Mutating a minibinder against a phage head-tail connector protein

The starting design was a helical minibinder of 92 residues, set against the phage gp6-like head-tail connector protein from Clostridium.

Target: MDLEQVKKFLRVDFSEDDTYITLLIDVAKEYIVDAVGKYDETSARYKLLLFNIVSTLYENRQYTIDRSNEKVAYTLKSIILQLQL

Starting binder: SDFAFKAILRFLLKRPEKAGERLKELVEEGKAEQVINLIRNVADSFDEYGLDKKTVNELRDIADDIEKNGKIDAERFTKTMRDIREELLANQ

The predicted pose of the binder on its target:
């Protein structure tokens, strides 16, 4: 996936979030494959779906965790449940 | 918020091999500082959760090595994330 295309869609013109956006692109592809069975790099529909998933996640971004143990534990418990499915 | 970070954590744990490859690419593309910060934040999250200290320190050592050497050992990162995943599942 072209990081610069996604950044243009997000209207991000700085580089400080490049690692986060790159990983969110991978996350979005996994979501699409889980839901639909494939991701087609040549399809405008798949690309638009990917852009919207990344946009939703990016709007709620957090660059660092500086949270209480309660919030971290809730996050990890949620991940554990998802891994078991 | 923590939605993005949670999604990234899930990806690192679910696909540790792909995560290792991607982080290596990012370091090679000049994003070492961002990768270092991410790994340290991931280590801090697991430390606050109460994960085994040796495993948490392994993540911190990986970040320190990137900082010193400008390279990431992707296989070491992958193995560490697999070990974390197994510990998390075992504490079910």
């Amino acid at each position: 996936m072209d990081l610069e295309q996604v950044k243009k869609f997000l209207r991000v013109d700085f580089s400080e979030d490049d690692t986060y956006i790159t990983l969110l692109i991978d996350v979005a592809k996994e979501y699409i494959v889980d839901a639909v069975g494939k991701y087609d790099e040549t399809s405008a529909r798949y690309k638009l779906l990917l852009f919207n998933i990344v946009s939703t996640l990016y709007e709620n971004r957090q660059y660092t965790i500086d949270r209480s143990n309660e919030k971290v534990a809730y996050t990890l418990k949620s991940i554990i449940l998802q891994l078991q499915l | 918020s923590d939605f993005a970070f949670k999604a990234i954590l899930r990806f690192l744990l679910k696909r540790p091999e792909k995560a290792g490859e991607r982080l290596k690419e990012l370091v090679e593309e000049g994003k070492a500082e961002q990768v270092i910060n991410l790994i340290r934040n991931v280590a801090d999250s697991f430390d606050e959760y109460g994960l085994d200290k040796k495993t948490v320190n392994e993540l911190r050592d990986i970040a320190d090595d990137i900082e010193k050497n400008g390279k990431i050992d992707a296989e070491r990162f992958t193995k560490t994330m697999r070990d974390i995943r197994e510990e998390l599942l075992a504490n079910q």

The binder's first helix lay across the target's hydrophobic Leu23, Leu24, Val27, Ile79 and Leu83, while its other helices reached the surrounding surface. Basic binder residues formed salt bridges with target Asp18, Asp26, Glu30 and Asp34. All structures and binding changes here were computed, not measured, and reflect how a model judged each variant's interface.

The first design carried Q34L/N41R. Binder Gln34 had hydrogen-bonded to target Thr19 and the nearby backbone, and binder Asn41 to the backbone of target Tyr63. The prediction was reduced binding. Leu34 merely touched target Glu16, and Arg41 bonded to target Tyr20 instead. A leucine side chain cannot form hydrogen bonds, which probably contributed.

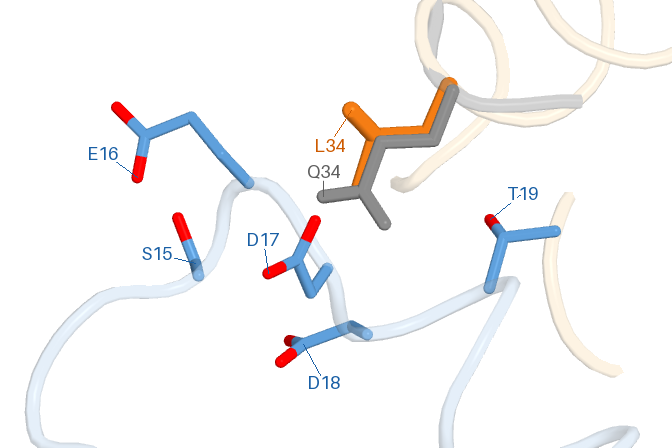
Q34L beside target Ser15 to Thr19, with the old side chain gray, the new one orange and target residues blue. Dashes in these pictures mark polar contacts in a single prediction; the description keeps to bonds found in a majority of the models.

F5W/I8S replaced binder Phe5, which rested on target Ile65, and binder Ile8, which met target Tyr20, Leu23 and Leu24. Under these mutations, predicted binding was far worse, and the binder could not be placed reliably. Lost hydrophobic packing at position 8 or crowding at position 5 could have been responsible.

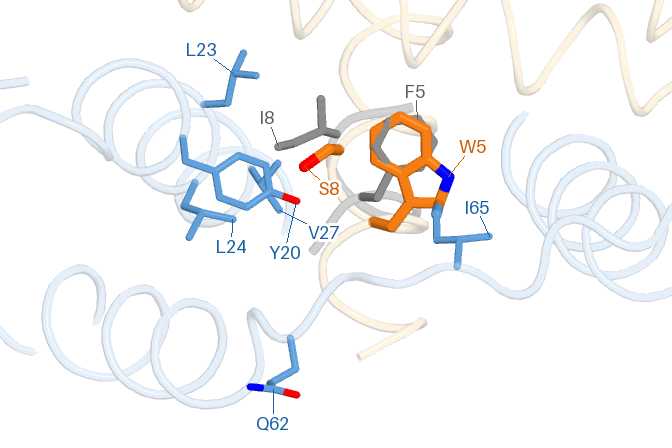
F5W/I8S with target Tyr20, Leu23, Leu24 and Ile65.

K6E/F11Y altered binder Lys6, which touched target Thr75 and Ile79 and bonded to Ser78, and binder Phe11, which lay against target Asp26, Val27 and Glu30. Once these were introduced, the binder was predicted to bind more tightly, and it became the incumbent. Both new residues kept the old packing, although the Ser78 bond disappeared. Tyr11 added a hydrogen bond to target Asp26, and binder Arg10 gained one to target Tyr31. A hydroxyl plausibly suited this acidic edge, but neither mutation was tested alone.

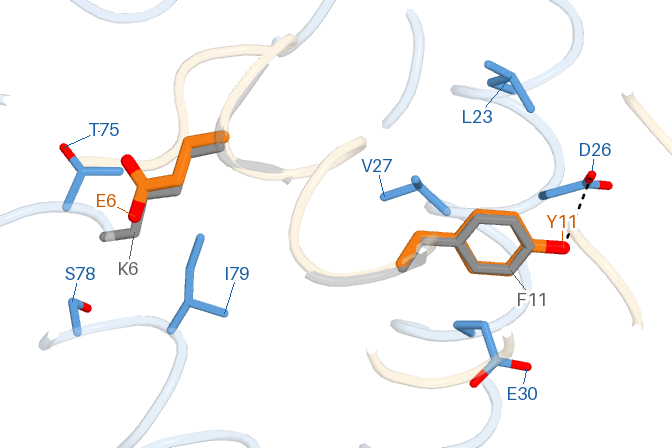
K6E/F11Y with target Asp26, Val27, Glu30, Thr75, Ser78 and Ile79.

In R10L/N41E, the replaced arginine had bonded to target Tyr31 and Gln82, and the asparagine to the backbone of target Tyr63. This design was predicted to leave binding about unchanged, so the incumbent stayed. Leu10 lay against target Ile79, Gln82 and Leu83, Glu41 touched target Ile65, and binder Tyr11 lost its hydrogen bond. New hydrophobic contact may have offset the missing polar bonds.

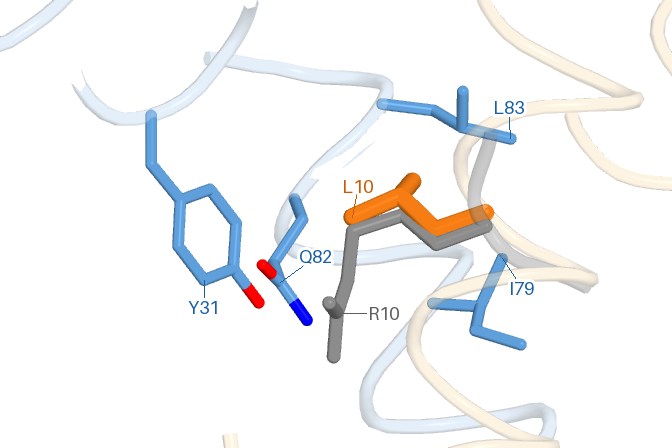
R10L among target Tyr31, Ile79, Gln82 and Leu83.

Q34R/L38Q changed the glutamine bonded around target Thr19, together with binder Leu38, which only grazed target Thr19 and Leu23. The modelled hold on the target was far looser. Arg34 bonded to the backbone of target Glu16 in place of the glutamine's network, while Gln38 made little contact. Besides those lost bonds, a polar residue at 38 may have disturbed the binder's own packing.

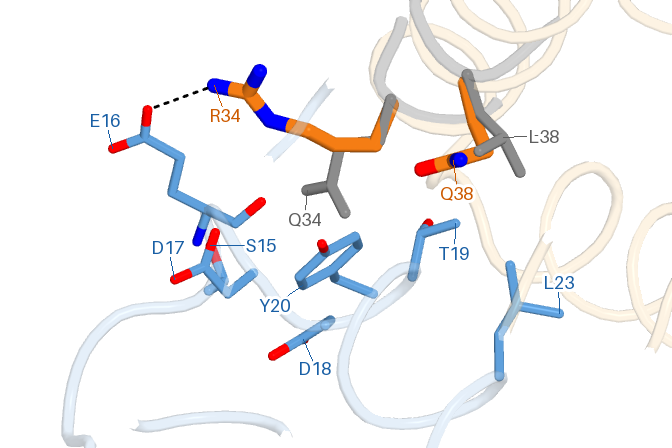
Q34R/L38Q beside target Ser15 to Tyr20 and Leu23.

L38N/L89Y varied the same leucine along with binder Leu89, which rested on target Gln84. The computed result was reduced binding. Tyr89 reached target Ile80 as well as Gln84, Asn38 stayed at the fringe, and binder Ala7 left target Leu57. These contacts explained little, though another decline with a polar residue at 38 suggested a structural role for leucine.

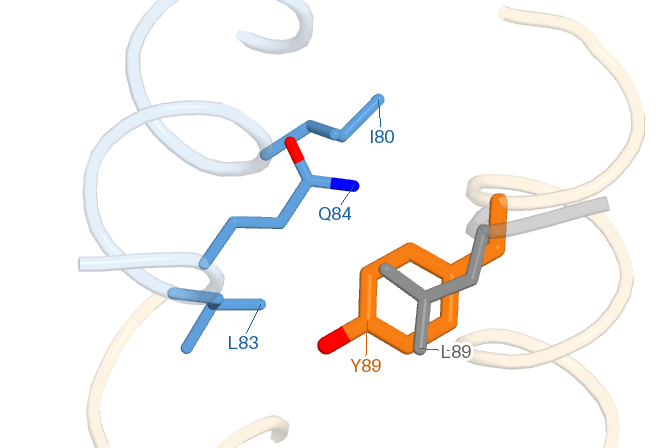
L89Y with target Ile80, Leu83 and Gln84.

Y49H/Q92S replaced binder Tyr49, which covered target Ala73 and Leu76, and the terminal Gln92, which brushed target Ile80 and Gln84. With this pair, modelled binding was worse. His49 bonded to the backbone of target Ala73 and Ser92 to target Gln84, but binder Ala4 and Phe5 lost some packing. Peripheral hydrogen bonds apparently did not compensate for a less settled first helix.

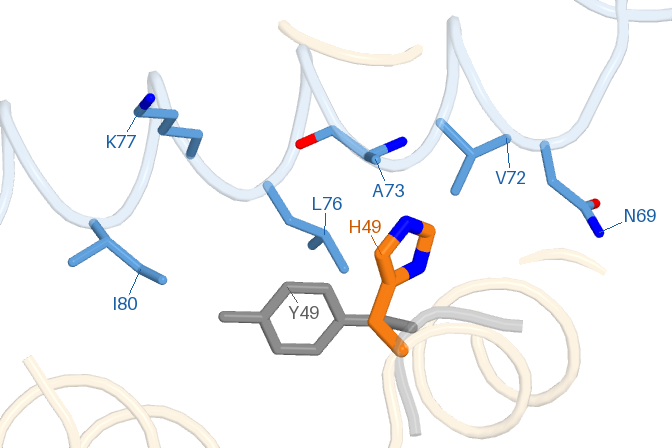
Y49H near target Val72, Ala73 and Leu76.

L13M/Q34E changed binder Leu13, which touched target Leu83, and the glutamine bonded to target Ser15, Asp18 and Thr19. The result was expected to be a weaker binder. Met13 added contact with target Ile79, but Glu34 kept hydrogen bonds only to target Thr19. Glutamate lacks glutamine's amide donor, and its charge was probably unwelcome beside the target's acidic loop.

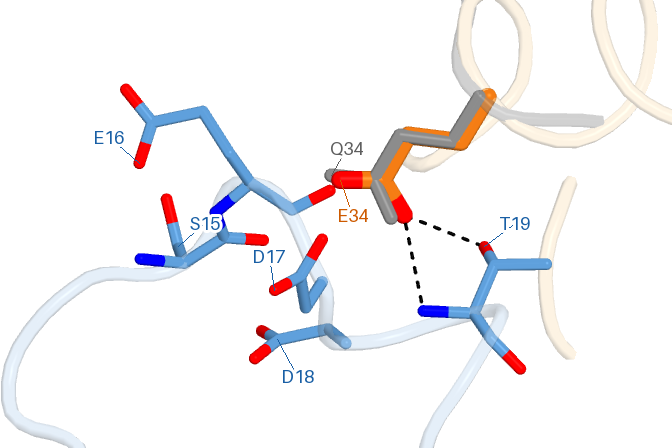
Q34E beside target Ser15, Glu16, Asp17, Asp18 and Thr19.

F3M/E6D altered binder Phe3, next to target Asn60 and Gln62, and binder Glu6, next to target Thr75 and Ile79. The calculation predicted essentially unchanged binding, and the pair was not kept. Met3 retained the ring's partners, while the shorter Asp6 gave up target Ile79 and bonded to Thr75. Both positions seemed to allow some variation.

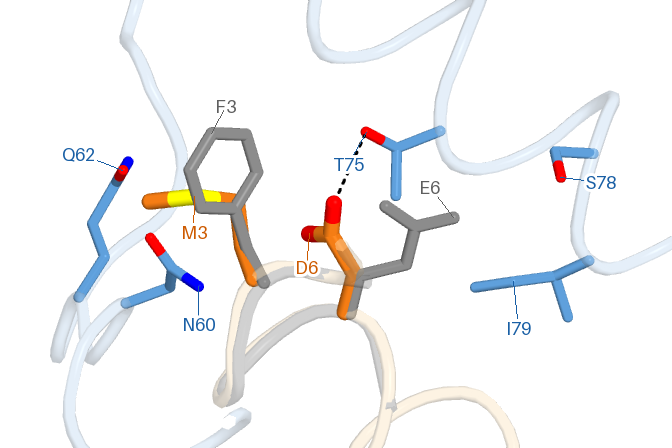
F3M/E6D with target Asn60, Gln62, Thr75 and Ile79.

F5L/A7L replaced binder Phe5, which in the incumbent lay along target Tyr63, Thr64 and Ile65, and binder Ala7, which touched target Leu57. The predicted grip was far looser. Leu7 reached target Val27 and Tyr31 too, but Leu5 scarcely met target Ile65, and binder Ala4 and Ile8 lost contacts. Removing the ring may have released the target's loop, and bulk at 7 may have pried at the helix.

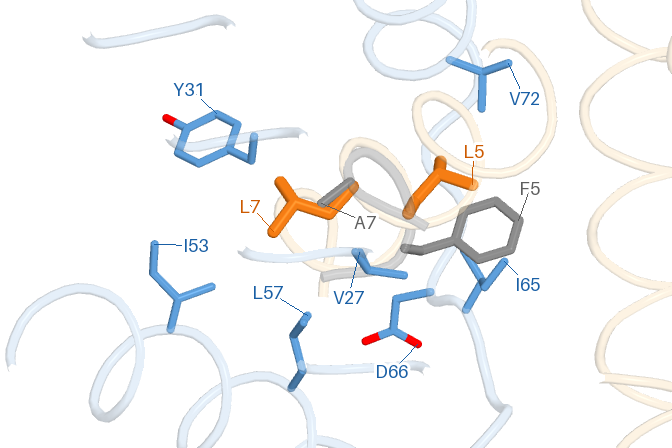
F5L/A7L with target Val27, Tyr31, Leu57 and Ile65, the old binder overlaid on the new pose.

A4Q/L9N changed binder Ala4, nestled among target Tyr20, Leu24, Leu57 and Arg61, and binder Leu9, which met target Ile79. The prediction was a fall in binding. The binder shifted, leaving Gln4 skimming target Arg67, Asn9 without a stable partner, and binder Phe5 off its loop. Glutamine was probably too long for alanine's niche, though losing the leucine could also have mattered.

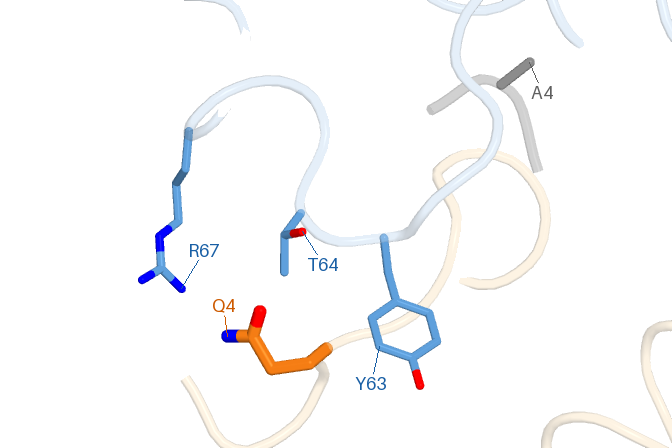
A4Q with target Tyr63, Thr64 and Arg67, the old binder overlaid on the new pose.

Q34R/F46M replaced the glutamine bonded around target Thr19, and binder Phe46, which leaned on target Leu76. Under this pair, computed binding was about the same, and the incumbent remained. Met46 kept that leucine contact. Arg34 formed a salt bridge with target Asp17, although it also neared the like-charged target Arg61. Binder Asp2 paired with target Lys71, and binder Phe3 gained packing as Ala4 lost some. Arginine at 34 was therefore tolerable in one setting, hinting that L38Q had contributed to the earlier large loss.

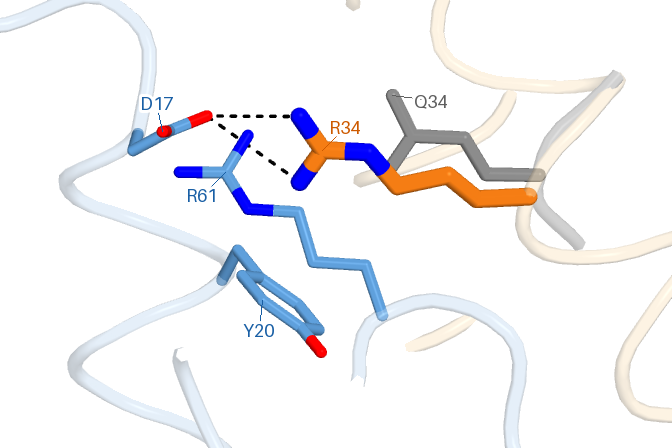
Q34R with target Asp17, Tyr20 and Arg61, the old binder overlaid on the new pose.

A7L/L23Y altered binder Ala7, against target Leu57, and binder Leu23, against the target's own Leu23. With both in place, the design was a weaker binder in the model. Tyr23 kept its partner and Leu7 added target Tyr31, but the binder moved and its Ala4 lost packing. Both designs containing A7L had now dislodged Ala4, suggesting that position 7 needed to stay small.

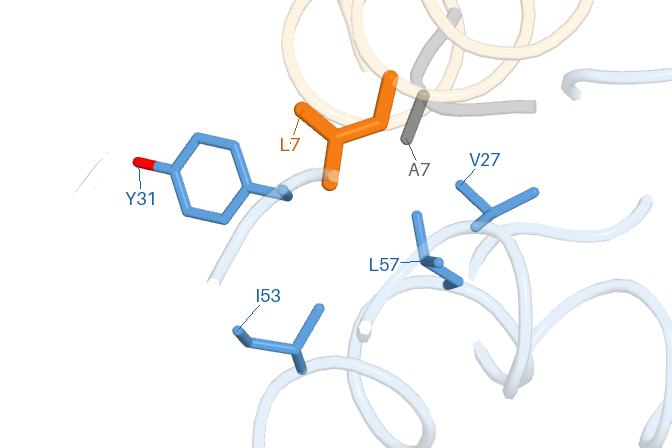
A7L among target Val27, Tyr31, Ile53 and Leu57.

A4S/S45T changed the alanine enclosed by target Tyr20, Leu24, Leu57 and Arg61, and binder Ser45, which touched target Ile65. This design was predicted to strengthen binding and became the incumbent. Ser4 kept most of the packing and hydrogen-bonded to target Tyr20 and the backbone of Gln62, while its own backbone bonded to that of target Asn60. Thr45 made only glancing contact. Serine probably supplied a polar group small enough to fit, although its effect was not isolated.

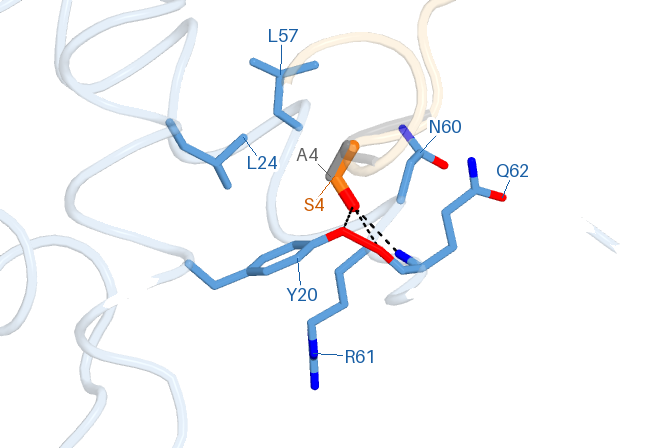
A4S among target Tyr20, Leu24, Asn60, Arg61 and Gln62.

R15N/N41E replaced binder Arg15, salt-bridged to target Glu30, and binder Asn41, bonded to the backbone of target Tyr63. The computed hold was looser than the new incumbent's. Asn15 hydrogen-bonded to target Glu30 and Glu41 paired with target Arg67, while binder Ser4 and Tyr11 lost contacts. Since N41E had appeared in a neutral design, the missing charge at 15 was the likelier cause.

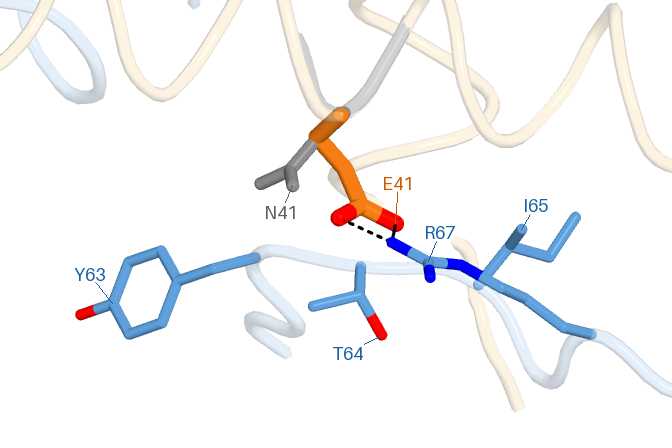
N41E with target Tyr63, Thr64, Ile65 and Arg67.

D2I/L88W changed binder Asp2, hydrogen-bonded to target Tyr31, and binder Leu88, which rested on target Ile80. The model indicated reduced binding. Trp88 spread onto target Leu76, but Ile2 hardly engaged the target, and binder Arg10 also lost its bond to target Tyr31. The extra packing may not have repaid the loss of that tyrosine's partners.

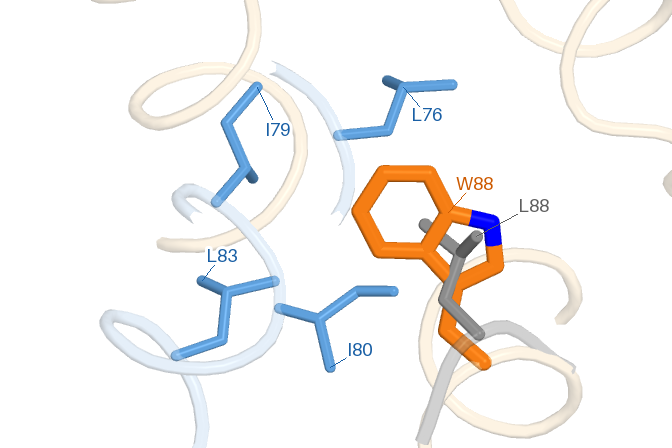
L88W with target Leu76, Ile79, Ile80 and Leu83.

The best design overall carried A4S/K6E/F11Y/S45T. It was predicted to bind far better than the start, with a confidently modelled interface.

Final binder: SDFSFEAILRYLLKRPEKAGERLKELVEEGKAEQVINLIRNVADTFDEYGLDKKTVNELRDIADDIEKNGKIDAERFTKTMRDIREELLANQ

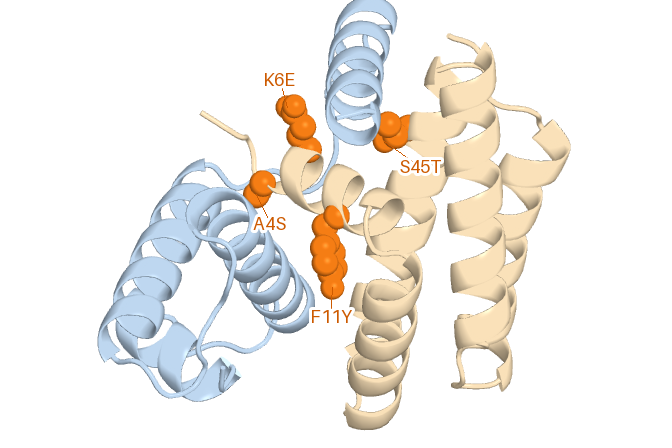
The final complex, with the target pale blue, the binder pale orange and the side chains of A4S/K6E/F11Y/S45T as orange spheres.

Because mutations came in pairs, the preferences at single positions remained inferences. The predictions favored a closely seated first helix on the binder, with small residues at 4 and 7, phenylalanine at 5 against the target's loop, and hydrophobic side chains at 8, 9 and 13. Hydroxyls at 4 and 11 suited the site, adding hydrogen bonds while preserving most packing.

Around that helix, the favored binder offered positive charges at 14, 15, 18, 22 and 31 to the target's acids, glutamine at 34 to the backbone around target Thr19, and aspartate at 2 to target Tyr31. Binder positions 46, 49 and 88 covered target Leu76 and Ile80 with nonpolar surface, while 3, 6, 10 and 46 tolerated some change. The predictions argued against bulk at 4 or 7, polar replacements at 8, 9 or 38, leucine or glutamate at 34, and new peripheral contacts that came at the first helix's expense.